# Designing a minibinder against a Desulfuromonas flagellar operon protein

The target is a flagellar operon protein from Desulfuromonas, possibly a single domain of it: MATPAVRHAAKDVGTIRFSAHSRQRMLKRGVQFSAGQLARIEEALITLQHKGSRTSVVMVDGAALVVSVPQATVVTVVDQAGLRDQVFTNIDSAVFA

The starting minibinder is: MKRRLTIRERVRMSFRQLLSFLFELGKLGLRIEITFNNGNAFDPDDPDDPDKPQPVDFTIVVEGPPSQARRRDRRIRRRIRRILRRAAQ

The predicted pose of the binder on its target:
């Protein structure tokens, strides 16, 4: 028997993951997200999931996150200074966290 | 109940210009959502050039406090359009 689960708002919020590529970009650029920023990003993910978005840009303070919504995964992190080698297709939305 | 201001725009801009626009919008401190009406912002047929302008057709939704006046809406619309024009230059 599966344990009866009380649904919790935090469990209904997709826990966002960071791909290996995005983590490498964050290290290279010195980008870290506070717990508060991560909470805002995860709230944005819920909004995107309800809209049925697939690939979205999430703006959080000084960073742009390219997010695969069905995978709940940050695919890469971009700032204006670092946009030399990156091309993104099929972006259907943007949200500001 | 919250008010929603909707702005629809068609412009030509590169991905780099789009990011510039998004960063400037973020400074406004407004609750904004953007939908790209043509299914995606950027054409997969030429994915390697972030500086190539492409047609972008999008809807910007700005949510505001319930006590909005039409005058404030006009100012927000003008400010967002100005930011768009600067980014698309």

All structures and effects described here are computational predictions, judged at the binding interface, and none has been measured.

1. The mutant E9I + F36L is expected to be a stronger binder than the starting design. Binder position 9, in the first strand, makes no lasting contact with either side chain. In the second strand, L36 gives up the phenylalanine's contact with target S93 but still rests against target I91 and D92 and keeps the backbone hydrogen bond to D92. A smaller hydrophobic group seems sufficient here, although neither replacement can be credited separately. Both are carried forward.

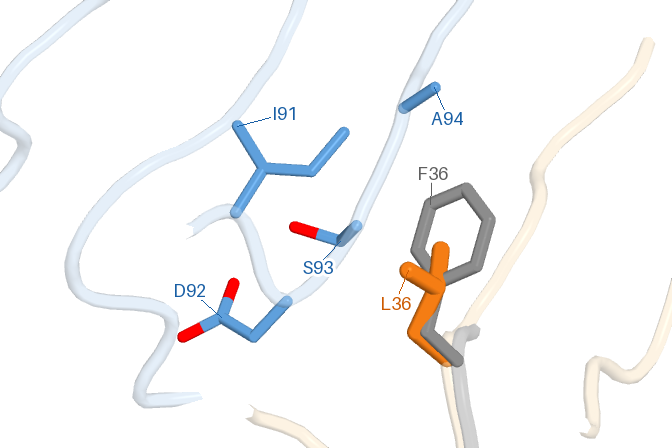
F36L beside target I91, D92, S93 and A94, with the old side chain in gray, the new one in orange and target residues in blue. The close-ups each come from a single predicted structure, whose polar contacts are dashed; the text follows the consensus of the predictions, so the two can differ.

2. With G26E, predicted affinity increases. The glycine, in the binder's first helix, only grazes target F96. Glutamate lies against target M59, D61 and F96 and forms hydrogen bonds to the backbone of V60, D61 and G62. Backbone NH groups are good partners for a carboxylate, and these bonds probably outweigh the nearby negative charge of target D61. This mutant becomes the best design so far.

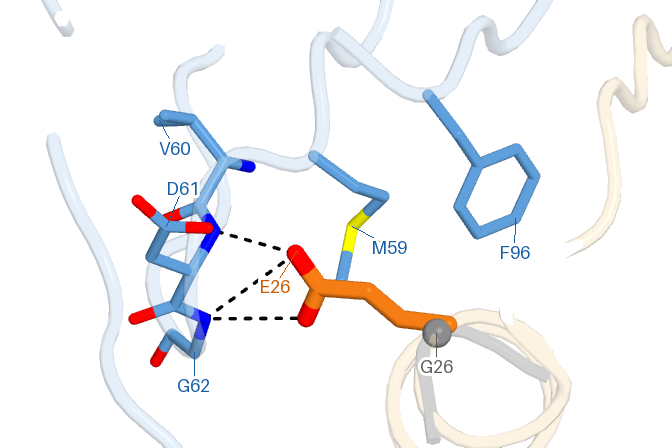
G26E with target M59, V60, D61, G62 and F96.

3. L25I brings a large predicted loss and is dropped. Both side chains touch target F96 from the binder's first helix, so the local contacts do not explain the result. Farther away, binder R16 loses its hydrogen bonds to the backbone of target L83 and R84. Isoleucine branches closer to the backbone than leucine and suits helices less well, which may alter how this helix sits.

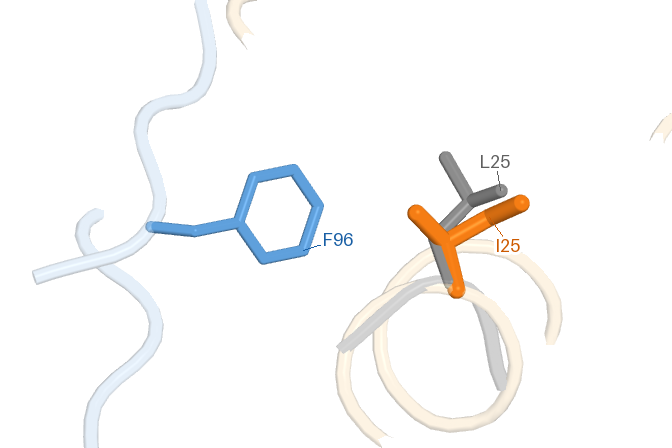
L25I next to target F96.

4. The modelled interface improves with I32M. This position in the binder's second strand contacts target F96 before and after, and a few contacts elsewhere disappear, including that between binder L22 and the same ring. The contacts therefore give no clear reason for the gain, though flexible methionine may fit the aromatic surface more comfortably. M32 joins the best design so far.

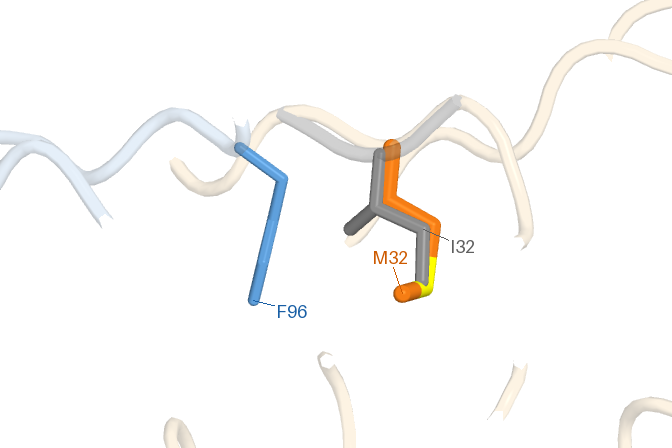
I32M next to target F96.

5. By the model, the mutant L19M is less likely to bind. Methionine in the binder's first helix reaches the same target residues as leucine, V57 and L83. However, binder F23 loses contact with target L83, and the hydrogen bonds from binder R16 to target R84 and from binder E24 to target Q80 disappear. Leucine's compact shape may seat the helix better, and it is retained.

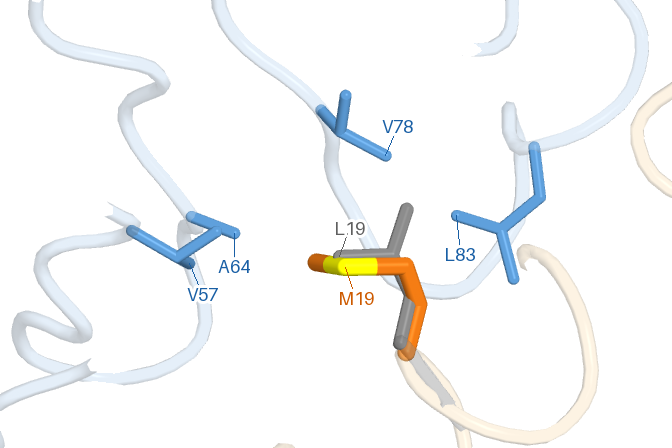
L19M among target V57, A64, V78 and L83.

6. For E26Q + P44V, predicted affinity decreases sharply. Binder Q26 touches only target F96, losing M59, D61 and the hydrogen bonds to the V60–G62 backbone. In a binder loop, V44 settles against target F88, which proline only brushed. A neutral amide may be a poor substitute for the carboxylate, but removing proline could also loosen the loop, so the cause is not isolated. Neither replacement is kept.

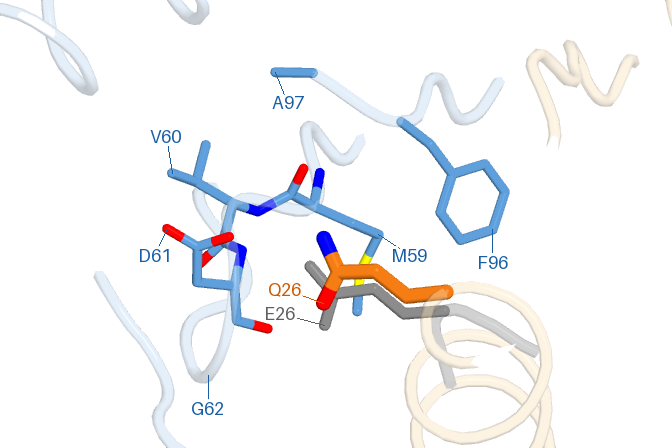
E26Q with target M59, V60, D61, G62, F96 and A97.

7. The mutant L19M + N40D is expected to be a much weaker binder and is set aside. Binder M19 keeps target L83 but loses V57, while D40, in a binder loop, loses the asparagine's hydrogen bond to target N90. Binder R16 also releases the target backbone. The predicted loss exceeds that of L19M alone, which suggests that aspartate adds a cost in this combination.

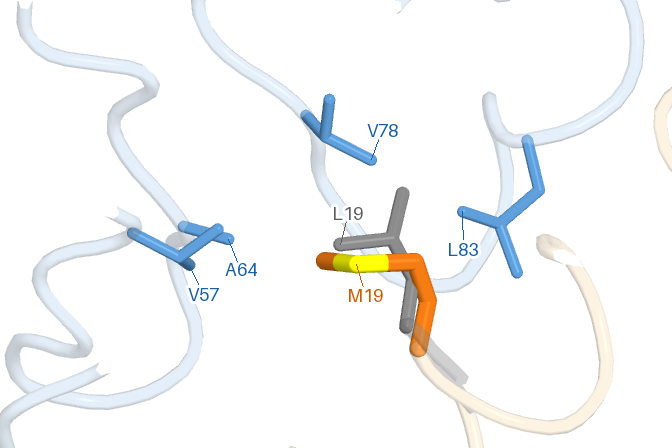
L19M, from the double mutant, among target V57, A64, V78 and L83.

8. With L19E, the modelled interface deteriorates greatly. The binder's glutamate leaves target V57, lies against L83, V87 and F88, and forms a hydrogen bond to the F88 backbone. Meanwhile binder F15 loses target F88 and I91. The new bond probably cannot repay the cost of placing a charge among hydrophobic side chains and disturbing their packing. Leucine stays.

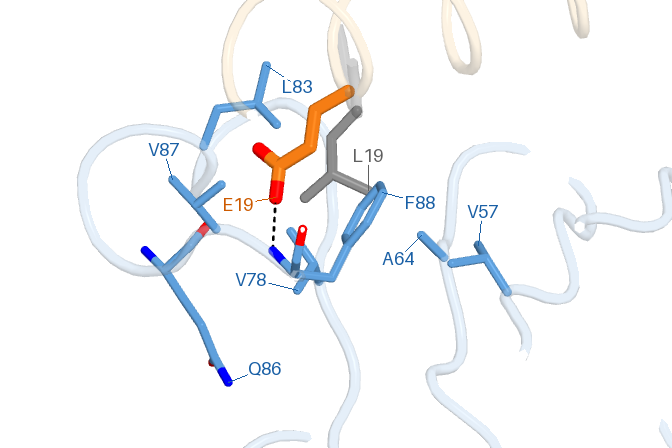
L19E with target V57, A64, V78, L83, Q86, V87 and F88.

9. E26S produces a predicted loss. Like glutamine, serine at this binder position retains only the contact with target F96 and makes no hydrogen bonds to the V60–G62 backbone. Serine is short and uncharged, while glutamine has the length but no charge, so the site appears to need both reach and a carboxylate. The best design so far keeps E26.

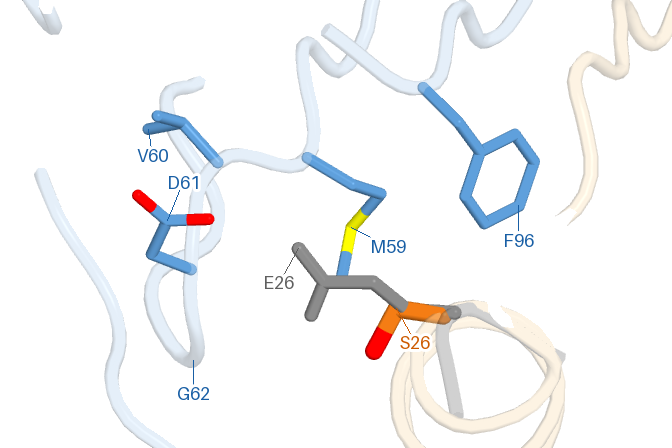
E26S with target M59, V60, D61, G62 and F96.

10. The model finds T35D much less likely to bind. Threonine, in the binder's second strand, only skims target K51, D92 and S93, whereas aspartate forms a salt bridge with K51. Yet binder F15 loses target V87 and T89, and binder R16 loses its bond to target L83. Aspartate is a poorer strand former than threonine and may unsettle the pairing between the proteins by more than the salt bridge is worth. It is not adopted.

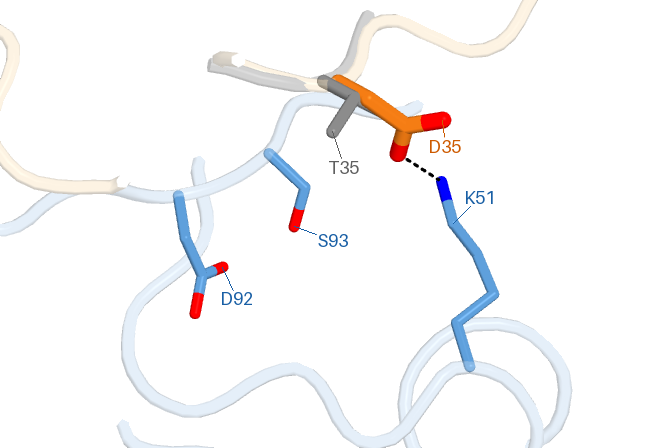
T35D near target K51, D92 and S93.

11. The combination L19M + T35D is expected to be a weaker binder than the best design so far. Binder D35 again pairs with target K51, but binder M19 loses target V57, and binder F15 loses target T89 and I91. The predicted loss is milder than with T35D alone, for no reason evident in the contacts, so the effects do not simply add. Both replacements are discarded.

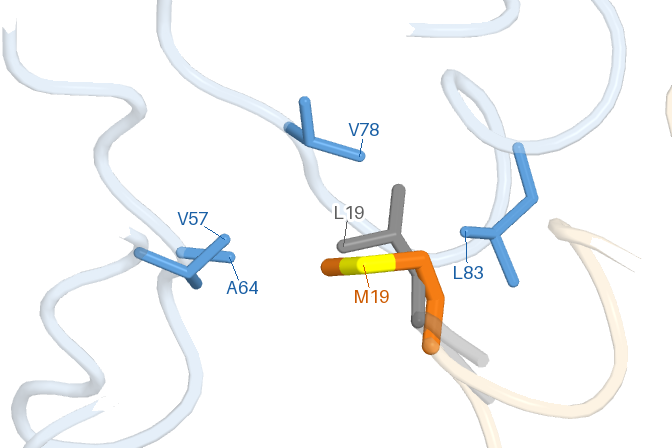
L19M, as combined with T35D, among target V57, A64, V78 and L83.

12. Predicted affinity decreases steeply with L22V. From the binder's first helix, leucine spans target V57, M59 and A94. Valine touches M59 and F96 but no longer reaches V57 or A94, and binder E26 loses its bond to the target V60 backbone. The shorter side chain probably leaves this hydrophobic patch underfilled, so L22 remains.

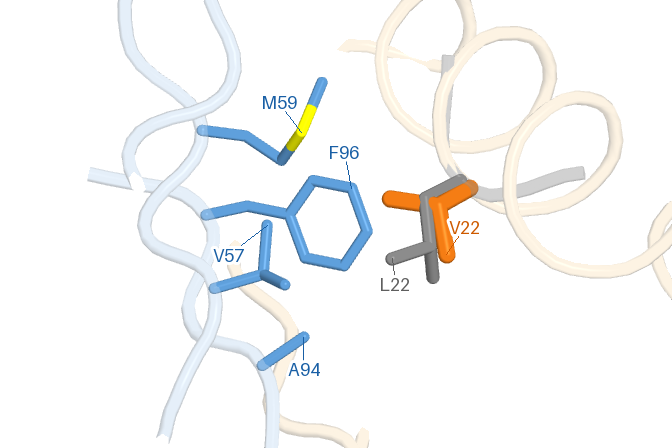
L22V facing target V57, M59, A94 and F96.

13. F23Y + M32W gives a large predicted loss. In the binder's first helix, Y23 gains a hydrogen bond to the target V78 backbone and keeps M59, G62 and Q80, but loses the phenylalanine's contacts with A63, A64, D79 and L83. Binder W32 spreads over target M59, A94, V95 and F96 and forms a backbone hydrogen bond with F96. Either the added hydroxyl or the bulky indole could be displacing the helix, and the pair is rejected.

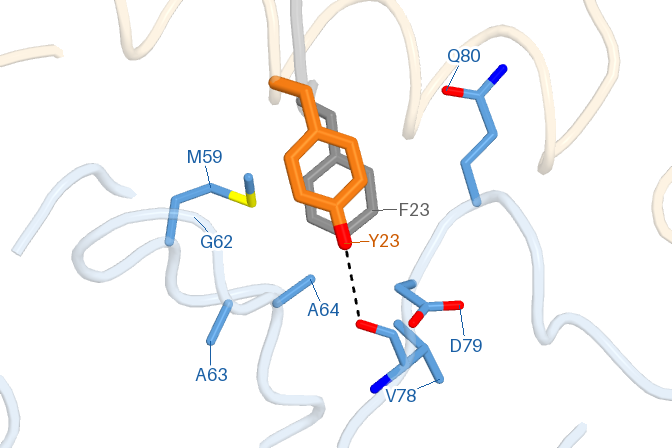
F23Y with target M59, G62, A63, A64, V78, D79 and Q80.

14. N40D on its own leaves predicted affinity about the same. The binder loop loses its hydrogen bond from this position to target N90, with no other contact changing, so that bond seems to contribute little. The large predicted loss in mutant 7 thus appears to depend on the combination with L19M. With nothing gained, N40 stays.

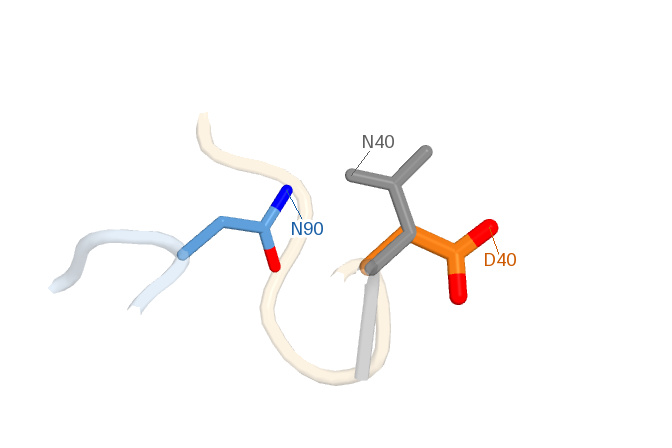
N40D next to target N90.

15. With D49A, the modelled interface is essentially as good as before. The aspartate, in a binder loop, has no persistent target partner, while alanine touches target F88. A methyl group at the edge of the interface probably buries too little surface to matter. The best design so far is unchanged.

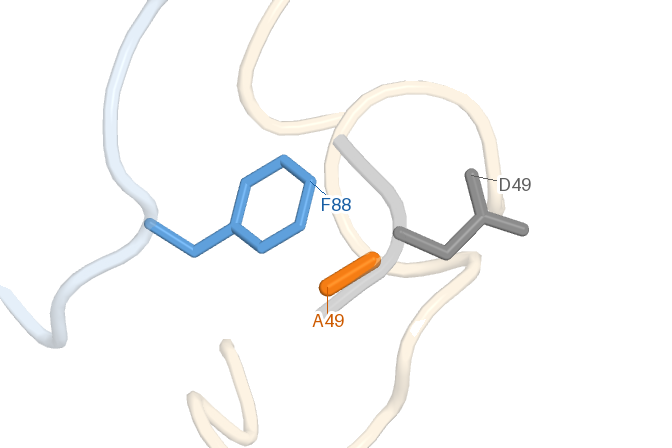
D49A next to target F88.

16. The mutant I34Q is far less likely to bind, by the model. Isoleucine in the binder's second strand lies against target A94 and F96 and shares a backbone hydrogen bond with A94. Glutamine loses these interactions and only brushes target K51 and A94. A hydrophobic side chain that favors strands probably helps hold the two backbones together, and I34 is retained.

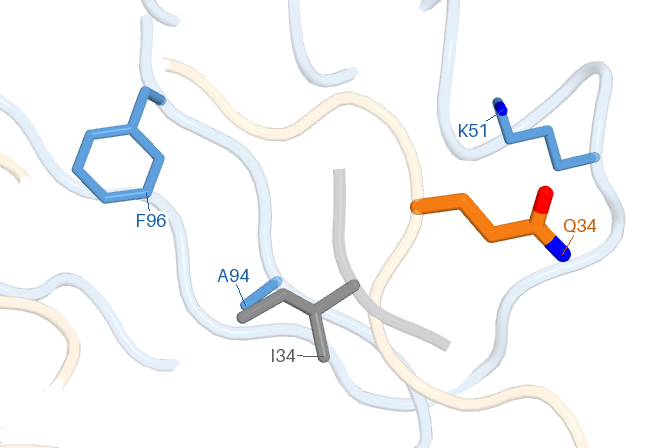
I34Q with target K51, A94 and F96.

17. L22D leads to a large predicted loss. The model cannot place this mutant on the target with confidence, so its contacts are unknown. The binder's leucine covers target V57, M59 and A94, a nonpolar surface that offers a short, charged side chain little compensation for shedding water. Together with L22V, this suggests that the position needs both size and hydrophobicity. The replacement is dropped.

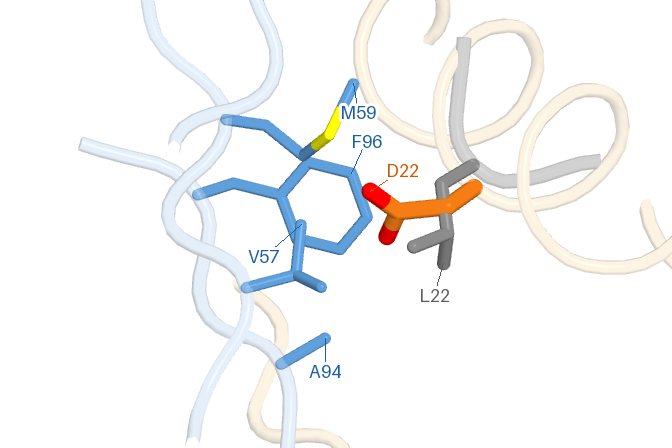
L22D laid onto the earlier design's pose, with target V57, M59, A94 and F96.

18. With R16H + M32E, the modelled interface deteriorates markedly. In the binder's first helix, H16 still touches target L83 but loses R84 and arginine's hydrogen bonds to the backbone of both. Binder E32 remains against target F96, now placing a charge by the aromatic ring. Either the shorter reach or the new charge could be responsible, and neither replacement is kept.

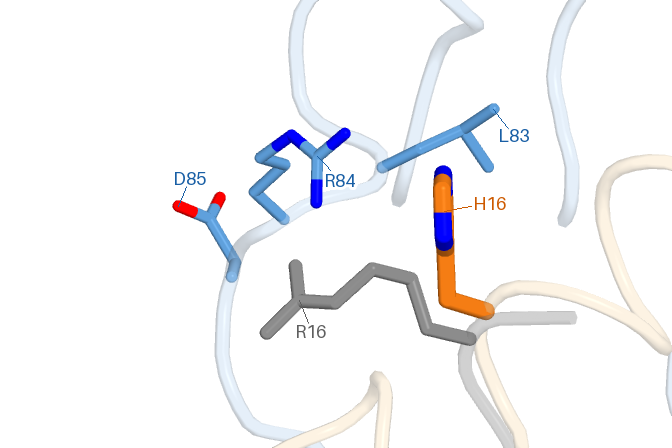
R16H near target L83, R84 and D85.

The best design overall is mutant 4, which carries E9I + G26E + I32M + F36L. It has a confidently modelled interface and is expected to be a much stronger binder than the starting design.

Its sequence is: MKRRLTIRIRVRMSFRQLLSFLFELEKLGLRMEITLNNGNAFDPDDPDDPDKPQPVDFTIVVEGPPSQARRRDRRIRRRIRRILRRAAQ

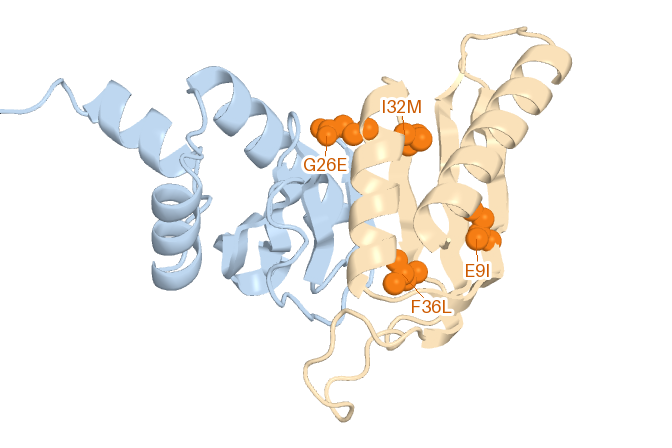
The final complex, with the target in pale blue, the binder in pale orange and side chains that differ from the start as orange spheres.

For this target, the predictions favor a helix with a closely fitted hydrophobic face. Binder F15 covers target V87, F88, T89 and I91, and binder F23 sits among target M59, G62–A64 and D79, Q80 and L83. Leucine is preferred at binder positions 19, 22 and 25, which together meet target V57, M59, L83, A94 and F96. Polar side chains secure both ends of this face by bonding to target backbone: binder R16 to L83 and R84, and binder E26 to V60–G62. The case for glutamate rests on single replacements, whereas arginine was changed only in a pair.

Beside the helix, the predictions favor a binder strand paired with the target's D92–A94 backbone. It carries hydrophobic M32, I34 and L36 against target F96, A94 and I91, along with a salt bridge from binder E33 to target K51. Binder loop positions 40 and 49 tolerate the single replacements tried, without benefit.

The models argue against charge at binder positions 19 and 22, methionine at 19, valine at 22, isoleucine at 25, glutamine at 34 and aspartate at 35. A new hydrogen bond or salt bridge is not enough for a predicted gain, and it appears to help only when the hydrophobic fit and strand pairing are preserved.